# Fitting a Minibinder to Guanylate Kinase

Let's begin with a tryptophan, the only aromatic residue in our target site. It sits on a helix of guanylate kinase from Actinomycetes, among acidic side chains and small hydrophobic surfaces.

Here is the target: MSGDNQLGRLVILAGPSAVGKSTVVDRLRNDVPNLYFSVSMTTRAPRPGEVDGRDYFYVTAQEFQDKIDCGEMLEWADIHGGLQRSGTPAGPVNEARQNGRPVLVEVDLAGARNIASLIPDAETIFLAPPSWEVLVERLTGRGTESEDVIARRLETAREELAAQSEFKHVIINDDVDTAVKAIEDVLLGA

And here is our starting binder, 66 residues long: QASSSELTYDEAFYLEPLRFFERRLAAAKRSADRKKNGPEIARLERIIRVLRKILREMKRRREEQQ

Co-folded model of the target and the binder:
Amino acid sequence: MSGDNQLGRLVILAGPSAVGKSTVVDRLRNDVPNLYFSVSMTTRAPRPGEVDGRDYFYVTAQEFQDKIDCGEMLEWADIHGGLQRSGTPAGPVNEARQNGRPVLVEVDLAGARNIASLIPDAETIFLAPPSWEVLVERLTGRGTESEDVIARRLETAREELAAQSEFKHVIINDDVDTAVKAIEDVLLGA
Amino acid sequence: QASSSELTYDEAFYLEPLRFFERRLAAAKRSADRKKNGPEIARLERIIRVLRKILREMKRRREEQQ
Repeated sequence: MSGDNQLGRLVILAGPSAVGKSTVVDRLRNDVPNLYFSVSMTTRAPRPGEVDGRDYFYVTAQEFQDKIDCGEMLEWADIHGGLQRSGTPAGPVNEARQNGRPVLVEVDLAGARNIASLIPDAETIFLAPPSWEVLVERLTGRGTESEDVIARRLETAREELAAQSEFKHVIINDDVDTAVKAIEDVLLGA
Repeated sequence: QASSSELTYDEAFYLEPLRFFERRLAAAKRSADRKKNGPEIARLERIIRVLRKILREMKRRREEQQ
């Protein structure tokens, strides 16, 4: 029997800030050449050095609303008290899956819950730190950020860690190579 | 007991790392290589300061909501 892989797998990756998601994602994008890494849609203006279609799809508030109204968003959120919106456009994800490409979507906890509700067969991965103390240490870092900013980050991380049992897979990012391999196995169905 | 009833599960969640980093700070200050530990001591002091701030704020918010 051959050719038993019809749709590309959909993998939803969440985890707290400073857990190392960006390093892991960069490695997966290099190691899995057919991977579709989902590009988010946003209503904010691009920052210097950001490229439309690469970093985000930059759209107007009306274009974003049109996507919602047409059922073309897998998840979205209002940000900064409703001044901006961001989310995951369904079209590119669906297209990649139909072409047999594995798909990786990086979202926050609310986004992961929304996609899991719409697509129960999605593989959900929570990337976890080795311990809470390690994450606390990384979030406080060497930084010069105000203590209020750090405290807000820690509270967000605590809430996310409390929700990790909702995910089909919890992968501890202690060794990056090991974490990357584990996620790759989920992406490829091994 | 009244003092134990004043702590929520969330407040206790931050107490464990606070104690962990306080122990590390004490050890760093006692080390024979204390001079080399200056940056580590400063870093641990910052972590502890932030954790204490979180705990004070959580307690304040809890008391306002009761």

Every structure we discuss is computed, and every effect on binding comes from calculation rather than experiment.

That tryptophan is the target's W132. The binder's first helix meets it with F13, Y14 and P17, while the second helix reaches across the target's E137, T140 and E147 to L154. Residues numbered above 100 always belong to the target, the rest to the binder. A script chooses the swaps, applying each pair to the running best.

## 1. E16K and F20N

Following E16K and F20N, the complex is predicted to be about equally stable. On the first helix, E16 only grazes the target's E133, and lysine finds no lasting partner. Position 20 trades ring contact with E133 for a hydrogen bond, perhaps an even exchange. We keep the starting design.

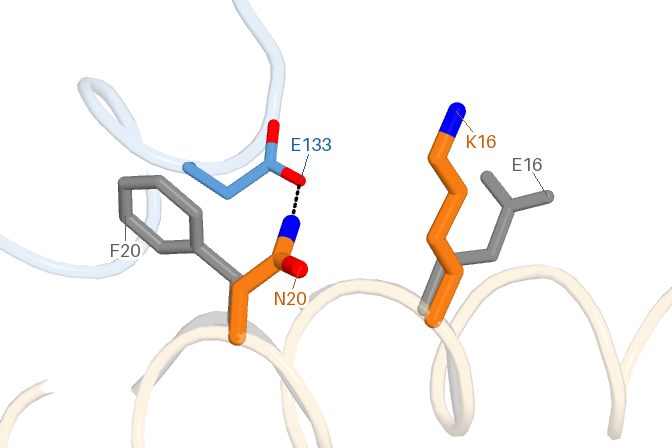
F20N and E16K near E133, with old side chains gray, new ones orange and target residues blue. Only one of the repeated predictions is pictured each time, with dashes for its possible hydrogen bonds; only those that persist from model to model count as bonds in the text.

## 2. P17V and R24Y

For the P17V and R24Y variant, the interface is predicted to bind worse. P17 normally rests against the target's W132 and E133, and R24 forms a salt bridge with E137. Branched valine may fit poorly, and tyrosine lacks the charge, but the modelled arrangement is too uncertain to tell. Neither swap stays.

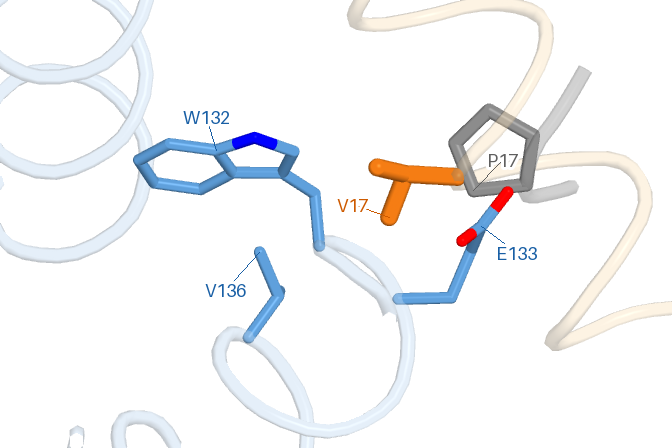
P17V beside the target's W132, E133 and V136.

## 3. R24H and R43M

The complex bearing R24H and R43M is likely looser than with the running best. These arginines, one on each helix, pair with the target's E137. Histidine makes no lasting contact, while methionine touches E137 without a charge. Leaving that glutamate uncompensated may be the cost, although binder L51 also loses V136, and Y14 loses its hydrogen bond to the L154 backbone. We discard the pair.

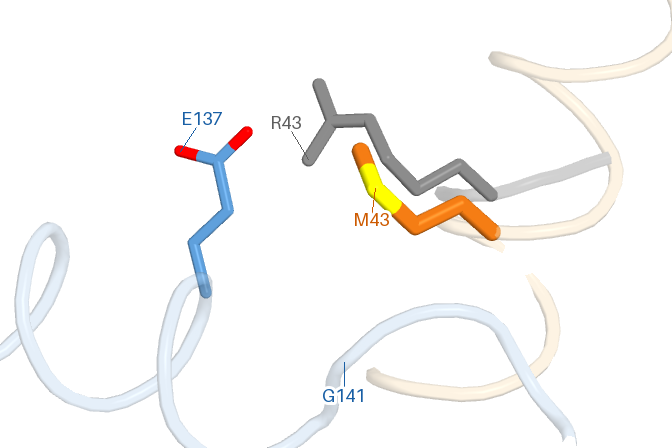
R43M with the target's E137 and G141.

## 4. D10G and R43L

Assuming the binder acquires D10G and R43L, we expect a complex about as stable as before. Glycine gives up a salt bridge to the target's R158, and leucine gives up one to E137. However, leucine lies against E137 and T140, binder R46 gains contact with T140, and R24 remains. The added packing may compensate. The running best stands.

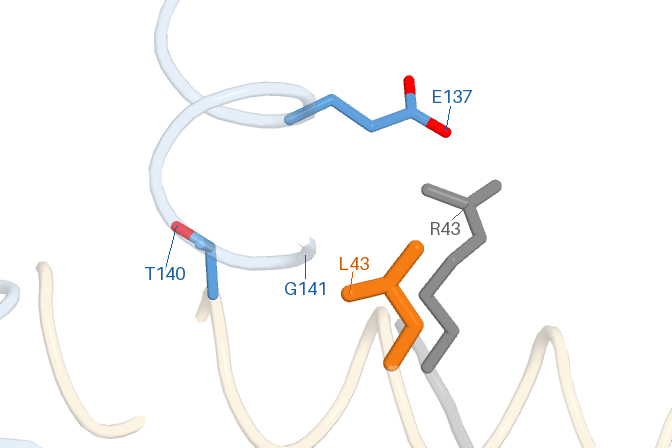
R43L with the target's E137, T140 and G141.

## 5. F13W and F20H

Seemingly, the F13W and F20H variant's predicted affinity is higher than that of the running best. The larger ring at 13 keeps the target's W132 and R158, extends to L161 and A162, and comes with a backbone hydrogen bond to W132. Histidine preserves contact with E133, and its polar ring may suit that acidic neighbor. We cannot divide the credit, and both swaps go forward.

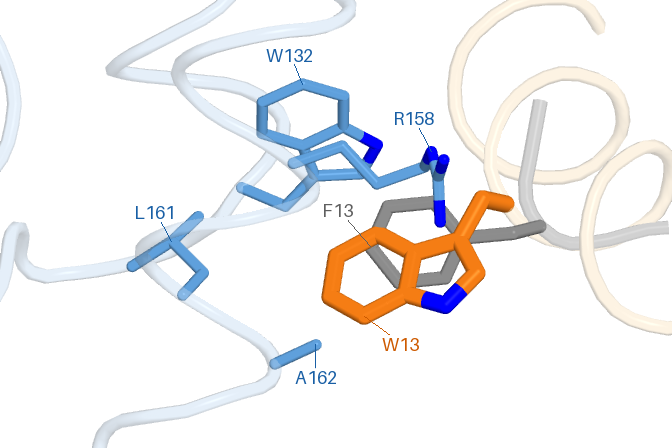
F13W among the target's W132, R158, L161 and A162.

## 6. P17S and F21D

P17S and F21D leave us a far weaker binder in the prediction, with no reliable placement on the target. P17 had been touching W132, while F21 covered E133, V136 and E137. Aspartate plausibly removes that hydrophobic cover and puts negative charge between glutamates, though this variant alone cannot clear serine. We drop both.

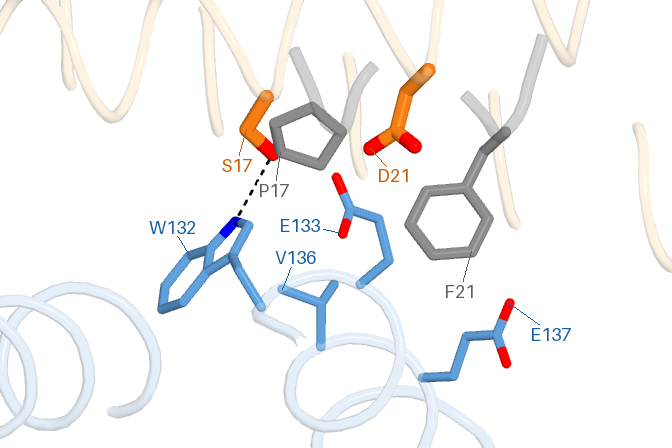
F21D and P17S facing the target's W132, E133, V136 and E137.

## 7. R43N and L51M

Following R43N and L51M, the modelled complex is less stable. Short, neutral asparagine loses the target's E137 and only brushes T140 and G141, apparently offering neither arginine's charge nor leucine's packing. Methionine at 51 also makes scant contact with V136. Neither is retained.

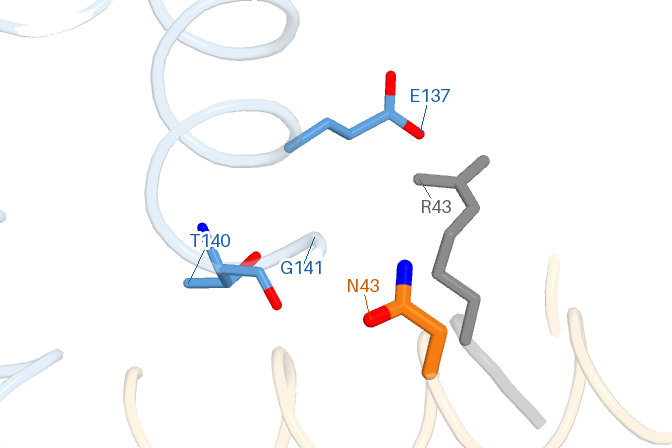
R43N near the target's E137, T140 and G141.

## 8. R46Q and I47L

For the R46Q and I47L variant, the computed interface binds worse. In the running best, R46 reaches from the second helix to hydrogen bond with the target backbone at T140 and R142. Glutamine merely skims that region. Since leucine keeps E137 and T140 and adds V136, the missing arginine is the likelier cause. We keep the running best.

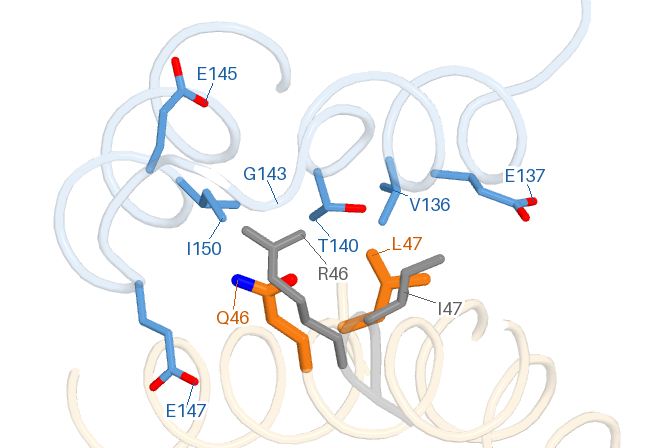
R46Q and I47L with the target's V136, E137, T140, G143 and E147.

## 9. Y14E and V50K

The complex bearing Y14E and V50K is likely far looser than with the running best, and its geometry is uncertain. Y14 had leaned on the target's W132 and R158, and V50 on E147 and I150. Both swaps put charges where ring or aliphatic packing was, which could outweigh any attraction to nearby opposite charges. Both are dropped.

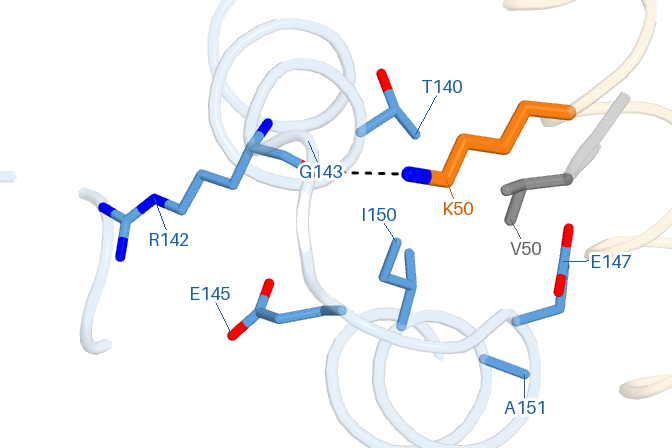
V50K near the target's T140, E147, I150 and A151.

## 10. I47M and L51Y

Assuming the binder acquires I47M and L51Y, the complex should be about as stable as before. Methionine keeps the target's T140 but loses E137. Tyrosine leaves V136, touches L154 and hydrogen bonds to W132. Meanwhile, binder P17 and H20 lose their contacts, so gains and losses may cancel. We carry neither forward.

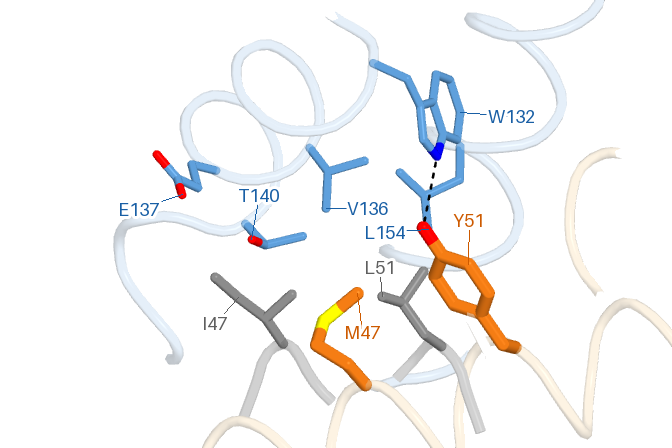
I47M and L51Y with the target's W132, V136, E137, T140 and L154.

## 11. P17S and R43K

Seemingly, the P17S and R43K variant has higher predicted affinity than the running best. Serine's small polar side chain now hydrogen bonds to the target's W132, and lysine preserves the E137 salt bridge. Binder I47 gains V136 and I54 gains E155, although W13 loses L161 and its backbone hydrogen bond. We adopt both swaps. With serine accommodated here, F21D looks the likelier culprit in variant 6.

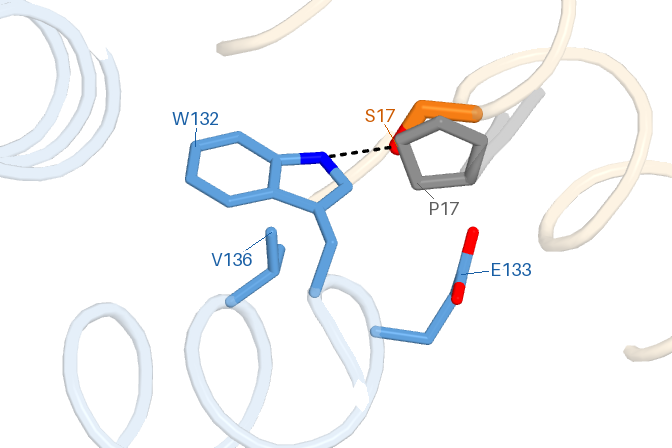
P17S beside the target's W132, E133 and V136.

## 12. W13F and V50A

W13F and V50A leave us an about equally good binder, by prediction. Phenylalanine meets the target's W132 and R158, just as tryptophan now does. Alanine keeps I150 and A151 but loses E147. Elsewhere, binder L51 gains L154 while K43 loses its salt bridge. Smaller side chains seem tolerable here, but the running best stays.

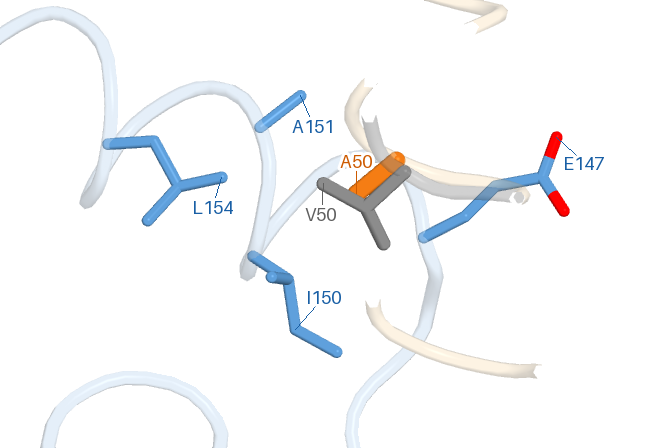
V50A facing the target's E147, I150, A151 and L154.

## 13. K53R and I54A

Following K53R and I54A, the complex is predicted to be far less stable. Arginine retains the salt bridge to the target's D148 and shifts its contact from E147 to A151. Alanine hardly reaches A151, whereas isoleucine covered A151, L154 and E155. Uncovering that largely hydrophobic patch probably explains the drop. We reject the pair.

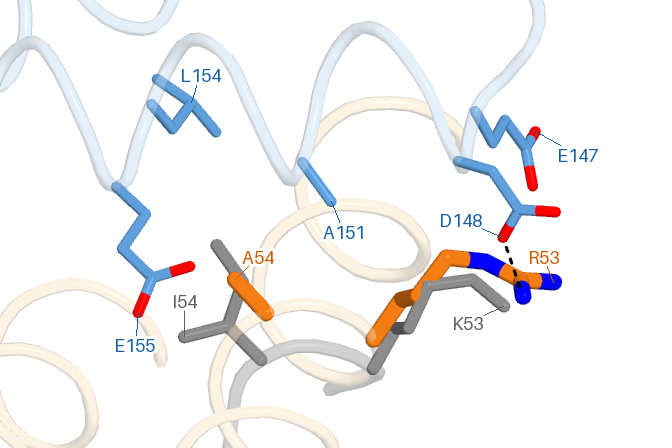
K53R and I54A with the target's E147, D148, A151, L154 and E155.

## 14. W13F and K53I

For the W13F and K53I variant, the interface is predicted to bind better. Phenylalanine again keeps the target's W132 and R158. Isoleucine surrenders the D148 salt bridge but settles against E147 and A151, perhaps extending the hydrophobic face beside binder V50 and I54. Comparison with variant 12 points toward K53I without isolating it. Both swaps go forward.

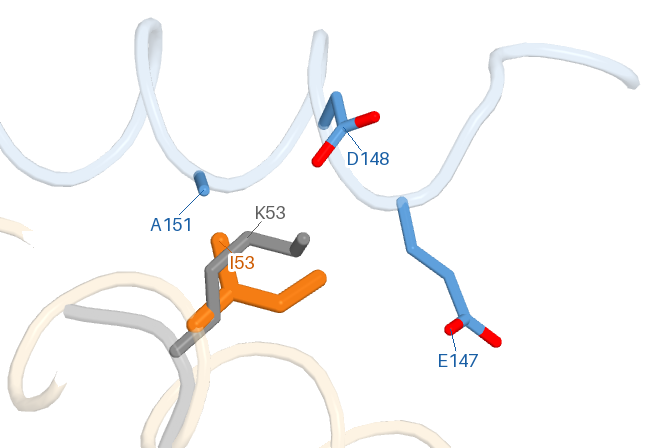
K53I with the target's E147, D148 and A151.

## 15. L15A and V50I

The complex bearing L15A and V50I is likely little different from the running best. Position 15 has no lasting target contact with either side chain. Isoleucine keeps the target's E147, I150 and A151 and adds T140, with no evident benefit. We keep neither.

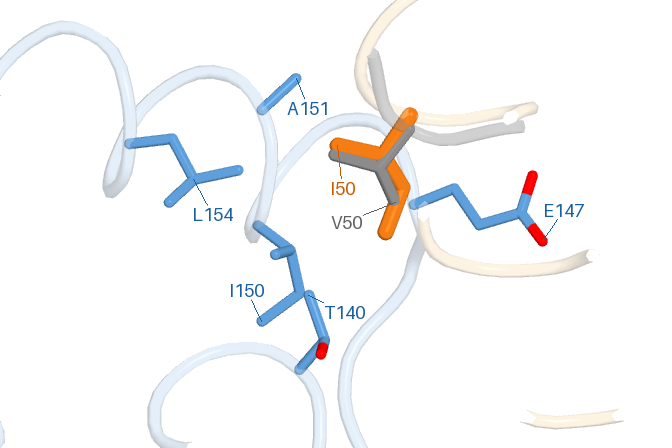
V50I among the target's T140, E147, I150, A151 and L154.

## 16. S17A and V50L

Assuming the binder acquires S17A and V50L, we expect a far less stable complex, whose arrangement cannot be trusted. Alanine lacks the hydroxyl that bonds to the target's W132. Leucine branches farther out than valine or isoleucine and may fit poorly against I150 and A151. The contacts cannot settle which matters, and both are discarded.

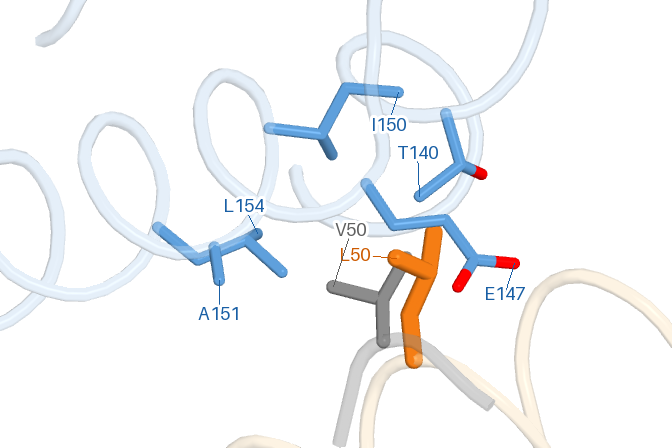
V50L near the target's T140, E147, I150, A151 and L154.

## What the target wants

Our best design overall is variant 14: QASSSELTYDEAFYLESLRHFERRLAAAKRSADRKKNGPEIAKLERIIRVLRIILREMKRRREEQQ

It carries P17S, F20H, R43K and K53I, with position 13 back to phenylalanine. Its interface is modelled confidently, and its predicted binding is far better than at the start.

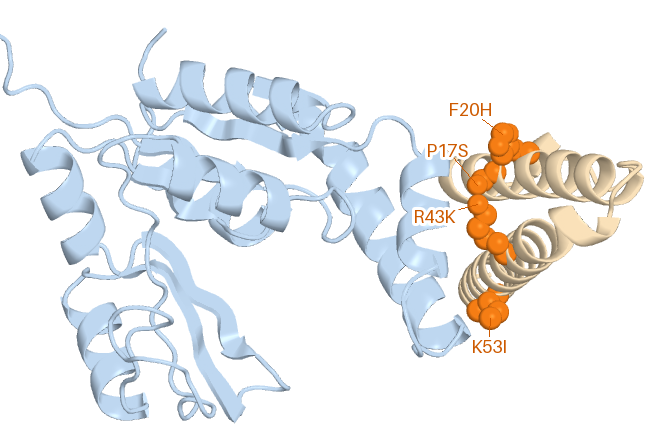
The final complex, with the target pale blue, the binder pale orange and side chains that differ from the start as orange spheres.

On the binder's first helix, the predictions favor aromatic rings at 13 and 14 against the target's W132 and R158, serine at 17 bonding to W132, histidine at 20 beside E133, and phenylalanine at 21 over V136.

On the second helix, they favor a hydrophobic face: isoleucines at 47, 53 and 54, with valine, or alternatively alanine or isoleucine, at 50. Around it, positive side chains meet the target's acids, with R24 and K43 at E137, R49 at E147 and R61 at E155, while R46 bonds to the target backbone.

Because the swaps come in pairs, our cautions are inferences. The predictions argue against charges at 14, 21 and 50, leucine at 50, shortening 46 or 54, and removing positive charge from 24 and 43 together. Even on this acidic surface, they seem to favor close hydrophobic packing over keeping every salt bridge.